Scientist: The target is protein mono-ADP-ribosyltransferase PARP15-like isoform X2.

Its sequence: MEVRNNHQNNEKRLFHGTSEDTVPIINESGFNRSYAGKNAAYYGNGSYFAVKADYSAQDTYSKPNANGEKFMYLCRVLTGDYTKGQANMIAPPPKGGSGVHMYDSVVDDKIPPSMFIVFHDTQAYPEYLITFK

The starting minibinder: SVTVYFAPFRKNEKRFLKKLPKKVRKQVKKMRKRLPKKVRKALKKGDLEKAAEIIIIASDEIEDYIEANAKFARPIIRRYRRNQ

Computed backbone of the complex, before any changes:
């Protein structure tokens, strides 16, 4: 992880919709690399977080269980310095110049961004679980 | 409904709360106990953004209270806010 302790103003409260069977995994292990790999999508195998609760509340992300219940985490995410993502990433891109410093997260093509993707286990922390219908 | 985790200490919450002065621990538990009721009211109206806002405000208030009233916990809360 390249994020420094002084990046507290680069932290965001973001949402992660999930299925009921995944809830115990996230509660136990957070958003570790094993979980991220199972949820890989267009931007690759990072962990995906939405800016708006309503975005994460879509059934595609917050999948209803047999009783119609849906599950969403409100998370703290160290988004830091970010740039537009590209397909099939395994890590954020370099910040240019030296190539020593990497971006901390990537975003979708929306302006402003609607989604952040992070690639390191310690960048996201599930704070609250919201159960809703 | 909402399942509330005390963010700095998700897996170790009980241990952290036991380290707080008894008066501070009791107030934190009281503040957290009221949170599900407020969130449930917003969820019944279908207002997920309001529910999230209520959670965020309450979370910040609890952290502020601990920071102000548990001197030895102050660096822990500040580190959590920077490093999480």

Colleague: All structures and binding effects here come from computation, not measurement.

Scientist: Do the binder edits R82T and Q84N bring about stronger binding than the starting design's?

Colleague: No, predicted binding weakens, so the start remains the incumbent. Binder Q84 rests against target Y125, a contact the shorter asparagine lacks. In helix 4, R82 only grazes target L78, and threonine finds no lasting partner. The binder also docks differently, and neither edit can be blamed alone.

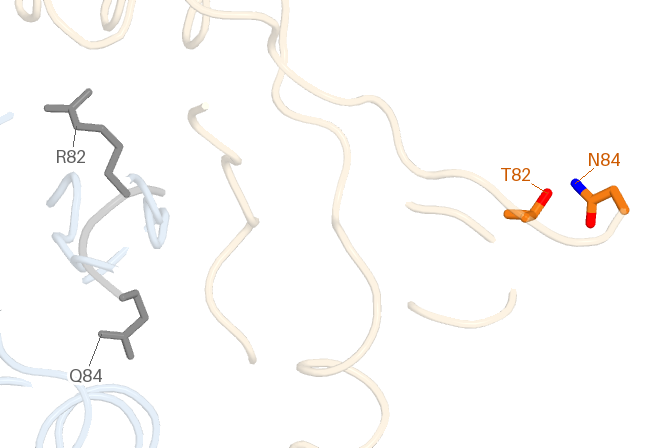
Q84N and R82T, with the old binder overlaid on the new pose, old side chains gray and new ones orange; target residues, blue elsewhere, are too distant to appear. Dashes in these pictures mark polar contacts in a single prediction; some don't hold up in repeat predictions, and the text doesn't count them.

Scientist: Would E49R with I56V leave binding unaffected?

Colleague: No, binding is expected to drop. In helix 3, E49 nestles against target A53 and D54 and hydrogen-bonds to their backbone, while I56 lies against target R13 and L74. The edited binder sits differently, with arginine merely brushing target E20 and E69 and valine holding nothing steadily.

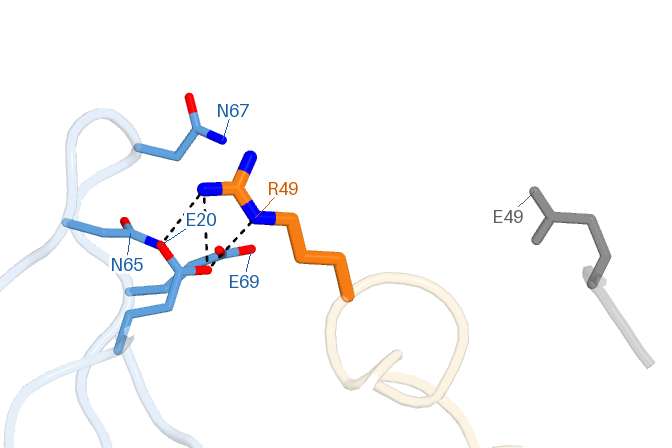
E49R with target E20, N65, N67 and E69, the old binder overlaid on the new pose.

Scientist: Does I56V with R82E render the binder less effective?

Colleague: Yes, far less in the prediction. No reliable placement emerges, so there are no new contacts to read. Valine may be too short to cover target R13 and L74 as isoleucine does, but the charge reversal at binder position 82 could also matter.

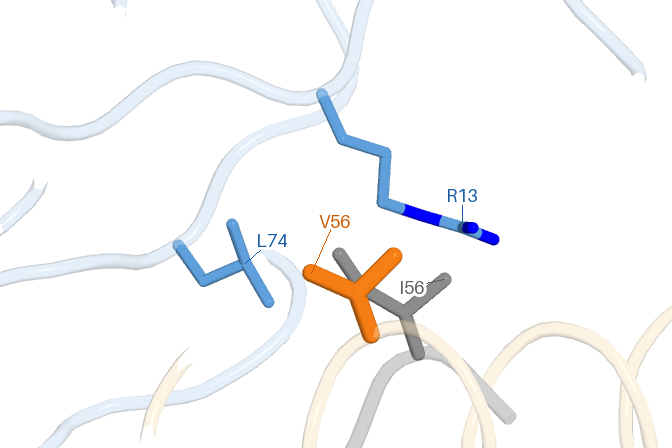
I56V with target R13 and L74.

Scientist: Would F9M with L48I count as affinity maturation?

Colleague: Yes, predicted affinity rises, and this design becomes the incumbent. Binder L48 leans on target F132, whereas isoleucine also reaches A53, D54, M72 and I130. Branching nearer the backbone may suit this largely hydrophobic patch. Binder F9 only skims target Y125 and methionine has no stable contact, so L48I is the likelier cause, though it isn't isolated.

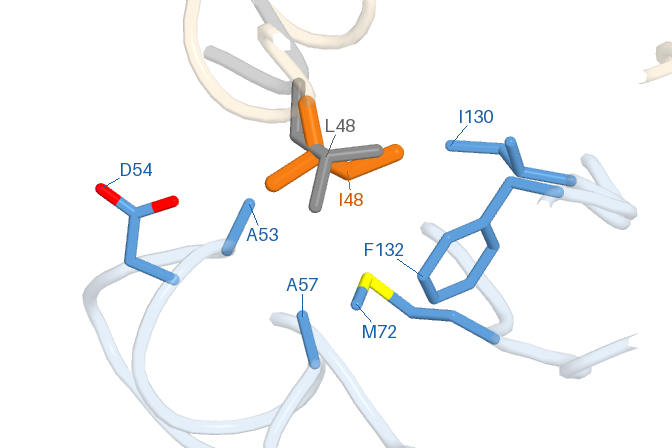
L48I with target A53, D54, A57, M72, I130 and F132.

Scientist: Do F6Y and S59N give stronger binding than the incumbent's?

Colleague: No, modelled binding weakens. In the incumbent, S59 hydrogen-bonds to target R13, R76 and E127. The larger asparagine bonds to target E127 and Y128, giving up both arginines. Binder F6 lies against target Y128, while tyrosine only grazes Y125. Either loss could be responsible.

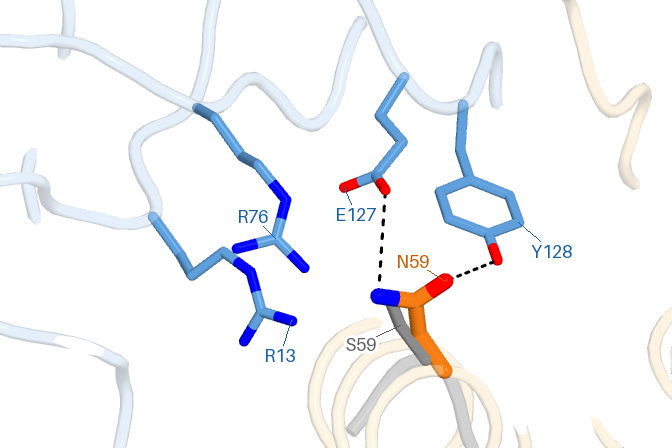
S59N with target R13, R76, E127 and Y128.

Scientist: Is it true that T3N would leave binding unaffected?

Colleague: No, binding is predicted to rise, and the edit is kept. Both residues pair backbone to backbone with target T131, but N3 adds another hydrogen bond from its own backbone to T131. Binder P8 also gains contact with target Y73 and Y128, and binder M9 with target N27, suggesting that the strand and following loop settle more snugly.

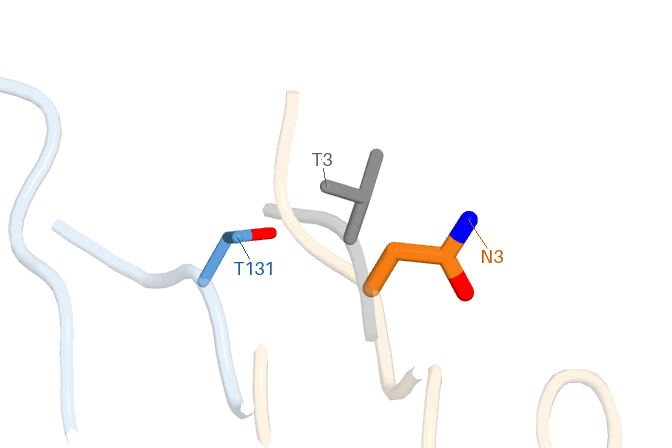
T3N with target T131.

Scientist: Do Y5Q and F6K make the binder less effective?

Colleague: No, it is predicted to be more effective, and both carry forward. Glutamine preserves Y5's backbone bond and packing with target L129, though not its contact with T131. Lysine covers target Y128 as F6 does and also reaches E127, plausibly because its long carbon chain ends in a complementary charge. The pose shifts, bringing binder A7 against target P126 and E127. In exchange, binder S1 and N3 each lose a hydrogen bond to target T131, and P8 leaves target Y73. The credit can't be divided.

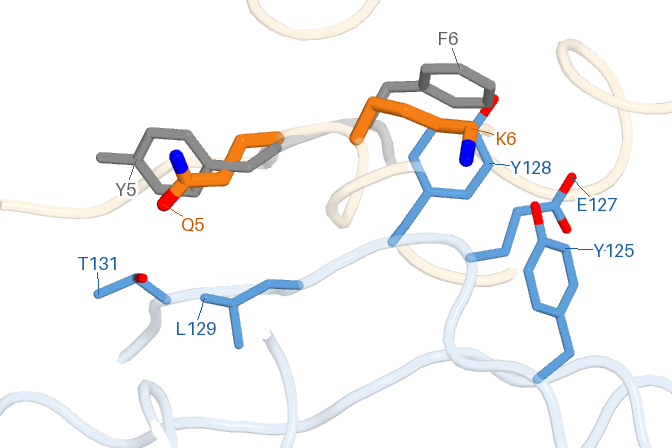
Y5Q and F6K with target Y125, E127, Y128, L129 and T131.

Scientist: Would R79F be an affinity-maturing edit?

Colleague: No, computed affinity stays flat, and the incumbent stands. Neither arginine nor phenylalanine holds the target steadily from this spot in helix 4.

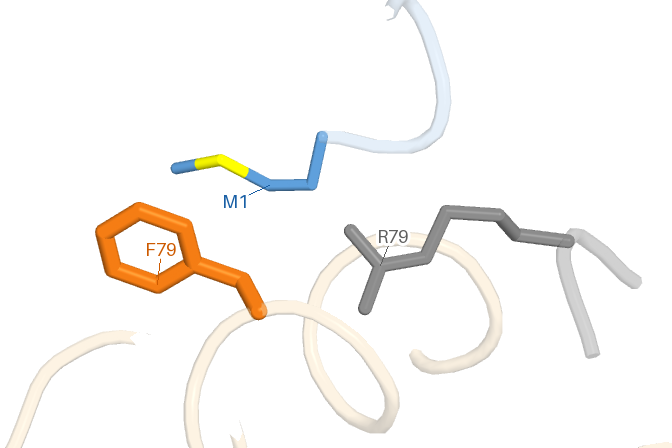
R79F with target M1, the old binder overlaid on the new pose.

Scientist: Does R79K strengthen binding?

Colleague: No, predicted binding about matches the incumbent's. Lysine finds no lasting partner either, so keeping or removing this positive charge seems to matter little.

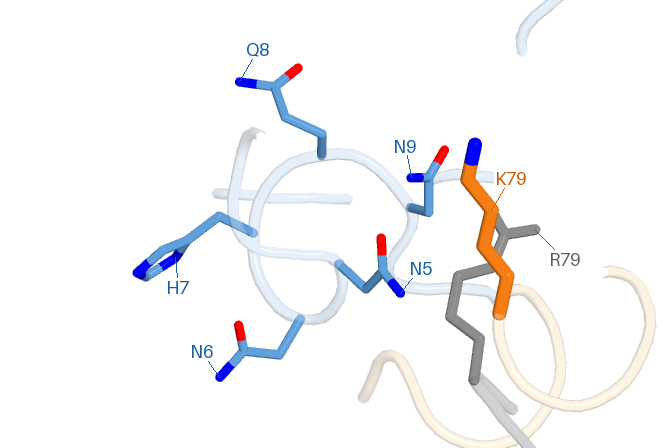
R79K with target N5, N6, H7, Q8 and N9.

Scientist: Would R32D with L35I leave binding unchanged?

Colleague: Yes, essentially unchanged in the prediction, so neither is kept. Both helix 2 positions face target Y128. Aspartate turns arginine's glancing contact into a hydrogen bond, and isoleucine packs there as leucine does. Binder K6, however, loses its contact with target E127, which may offset the gain.

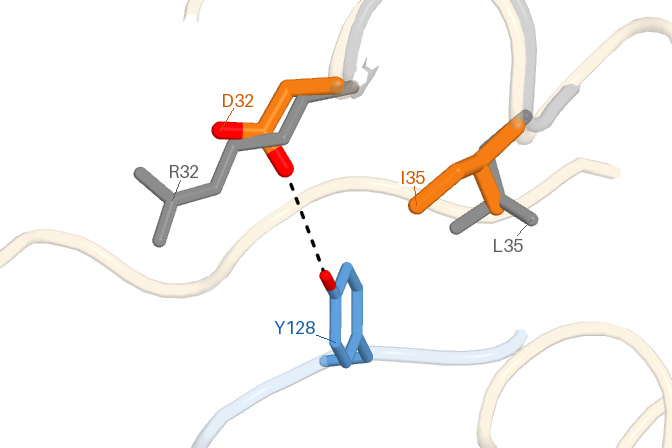
L35I and R32D with target Y128.

Scientist: Do N3K and E49M render the binder less effective?

Colleague: No, it is modelled as about equally effective, and the incumbent stays. Lysine retains the backbone pairing with target T131. Methionine still lies against target A53 and D54, losing glutamate's hydrogen bonds but also removing a negative charge beside D54. Those effects may cancel. New contacts from binder V2 to target T131 and binder R10 to target I26 bring no net gain.

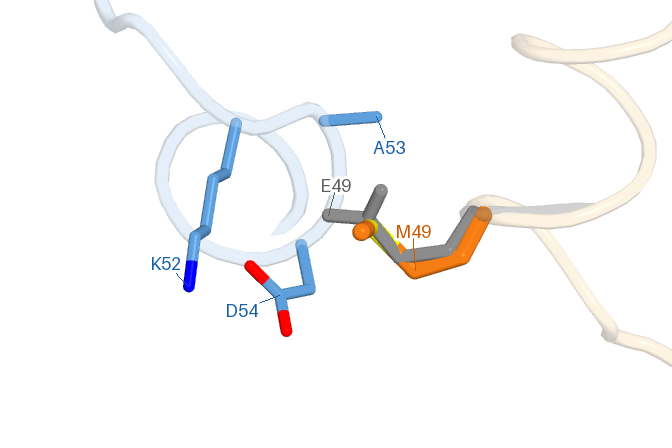
E49M with target K52, A53 and D54.

Scientist: Would P8E with E13M mature affinity?

Colleague: No, predicted affinity erodes sharply. Binder P8 rests on target N27, while glutamate only brushes target E127, itself acidic. Binder E13, in helix 1, hydrogen-bonds to target Y125, which methionine hardly reaches. Losing proline may also loosen the loop. Added packing of binder L43 and E49 against target F132 and K52, respectively, doesn't compensate.

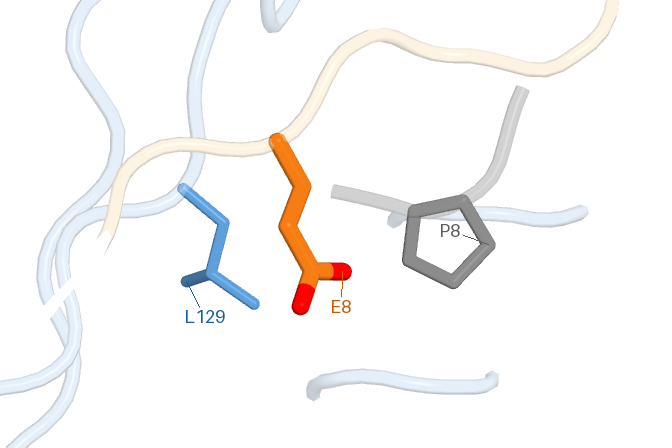
P8E with target L129, the old binder overlaid on the new pose.

Scientist: Does I48A bring about stronger binding?

Colleague: No, computed binding weakens. Alanine only skims target A53, D54, A57 and M72, and loses isoleucine's hold on I130 and F132. Binder A7 also slips off target P126. This lone edit suggests that the patch needs hydrophobic bulk.

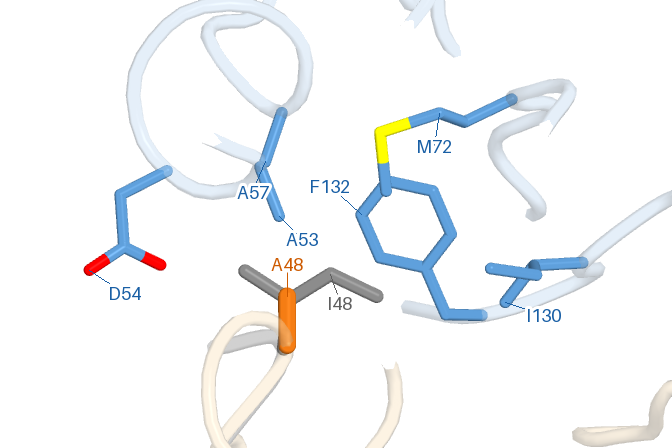
I48A with target A53, D54, A57, M72, I130 and F132.

Scientist: Is it true that E49R alone would leave binding unaffected?

Colleague: Yes, predicted binding is essentially unaffected, and the edit isn't kept. Arginine gives up glutamate's hydrogen bonds and packing and just grazes target D54, but it removes the like-charge pairing, and binder V2 gains contact with target T131. That casts suspicion on I56V in the earlier pair, although the incumbent has since changed.

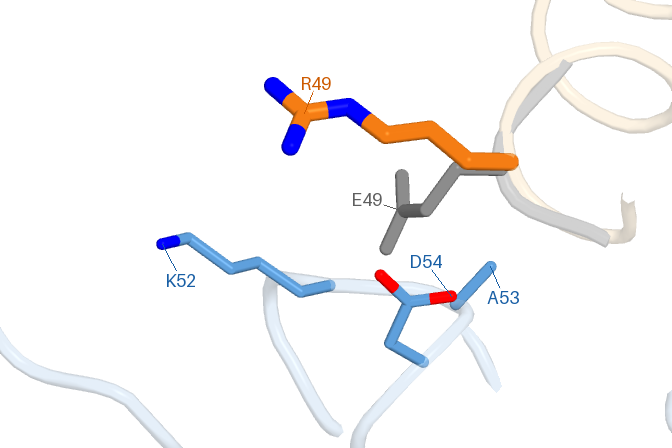
E49R with target K52, A53 and D54.

Scientist: Do I56M and Y80F make the binder less effective?

Colleague: No, it is expected to bind about as well, and the incumbent holds. Methionine keeps isoleucine's contact with target R13 but not L74, so covering R13 may be enough. At binder position 80, tyrosine only brushes target E11, and phenylalanine E11 and Y125.

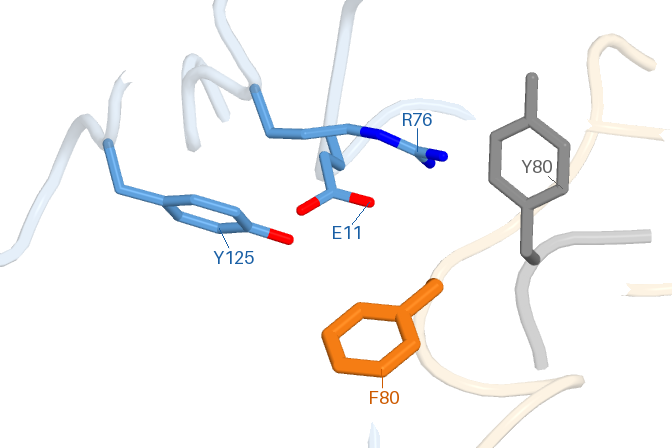
Y80F with target E11, R76 and Y125, the old binder overlaid on the new pose.

Scientist: Would Q5A be considered affinity-maturing?

Colleague: No, modelled affinity stays level, so glutamine remains. Alanine loses the packing against target L129 but keeps the backbone hydrogen bond, which appears to be this strand position's main contribution.

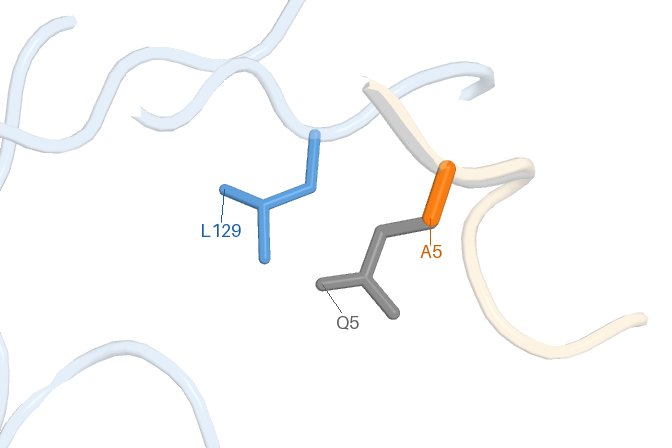
Q5A with target L129.

Scientist: Does Y80R give stronger binding than the incumbent's?

Colleague: No, predicted binding is about the same, and the edit isn't adopted. Tyrosine has only a faint contact with target E11 to lose, and arginine makes no steady one. The pose shifts, drawing binder K6 off target E127 and bringing the like-charged binder E63 near it, without evident cost.

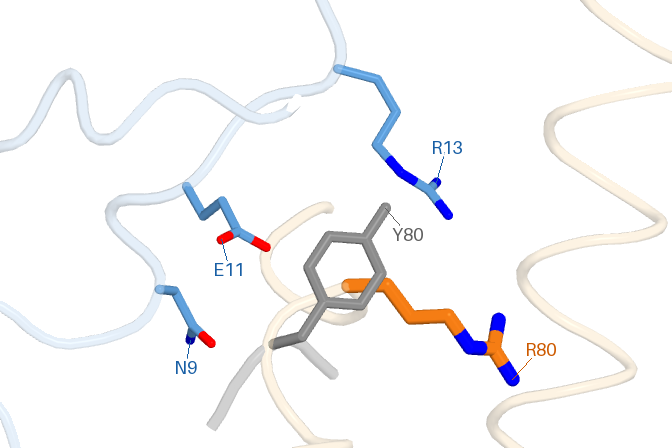
Y80R with target N9, E11 and R13.

Scientist: Which design is best overall?

Colleague: The one carrying T3N, Y5Q, F6K, F9M and L48I. It is predicted to bind far better than the start, with a confidently modelled interface.

Its sequence: SVNVQKAPMRKNEKRFLKKLPKKVRKQVKKMRKRLPKKVRKALKKGDIEKAAEIIIIASDEIEDYIEANAKFARPIIRRYRRNQ

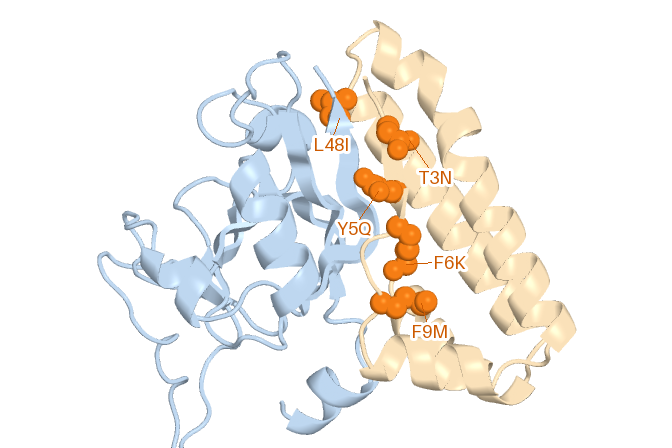
The whole final complex, target pale blue and binder pale orange, with side chains that differ from the start as orange spheres.

Scientist: What does this target want from a binder?

Colleague: The predictions favor a strand whose backbone, at binder positions 3, 5 and 7, pairs with target T131, L129 and E127. Side chains at 3 and 5 have some latitude, though asparagine beats threonine at 3. Binder V4, K6, L35 and I55 supply carbon-rich packing around target Y128.

On helix 3, they favor a bulky hydrophobic residue at 48, with isoleucine faring best, and nonpolar A52, I55 and I56 against the target's strands. Beside these, the small polar S59 and acidic D60 and E63 engage target R13 and R76, although those two salt bridges go untested. Binder positions 49, 79 and 80 tolerate varied side chains.

They argue against shrinking I48. Less certainly, because the edits come in pairs, they also disfavor valine at 56, asparagine at 59, tyrosine at 6, changes to R82 and Q84, and replacing P8 and E13, which hold target N27 and Y125.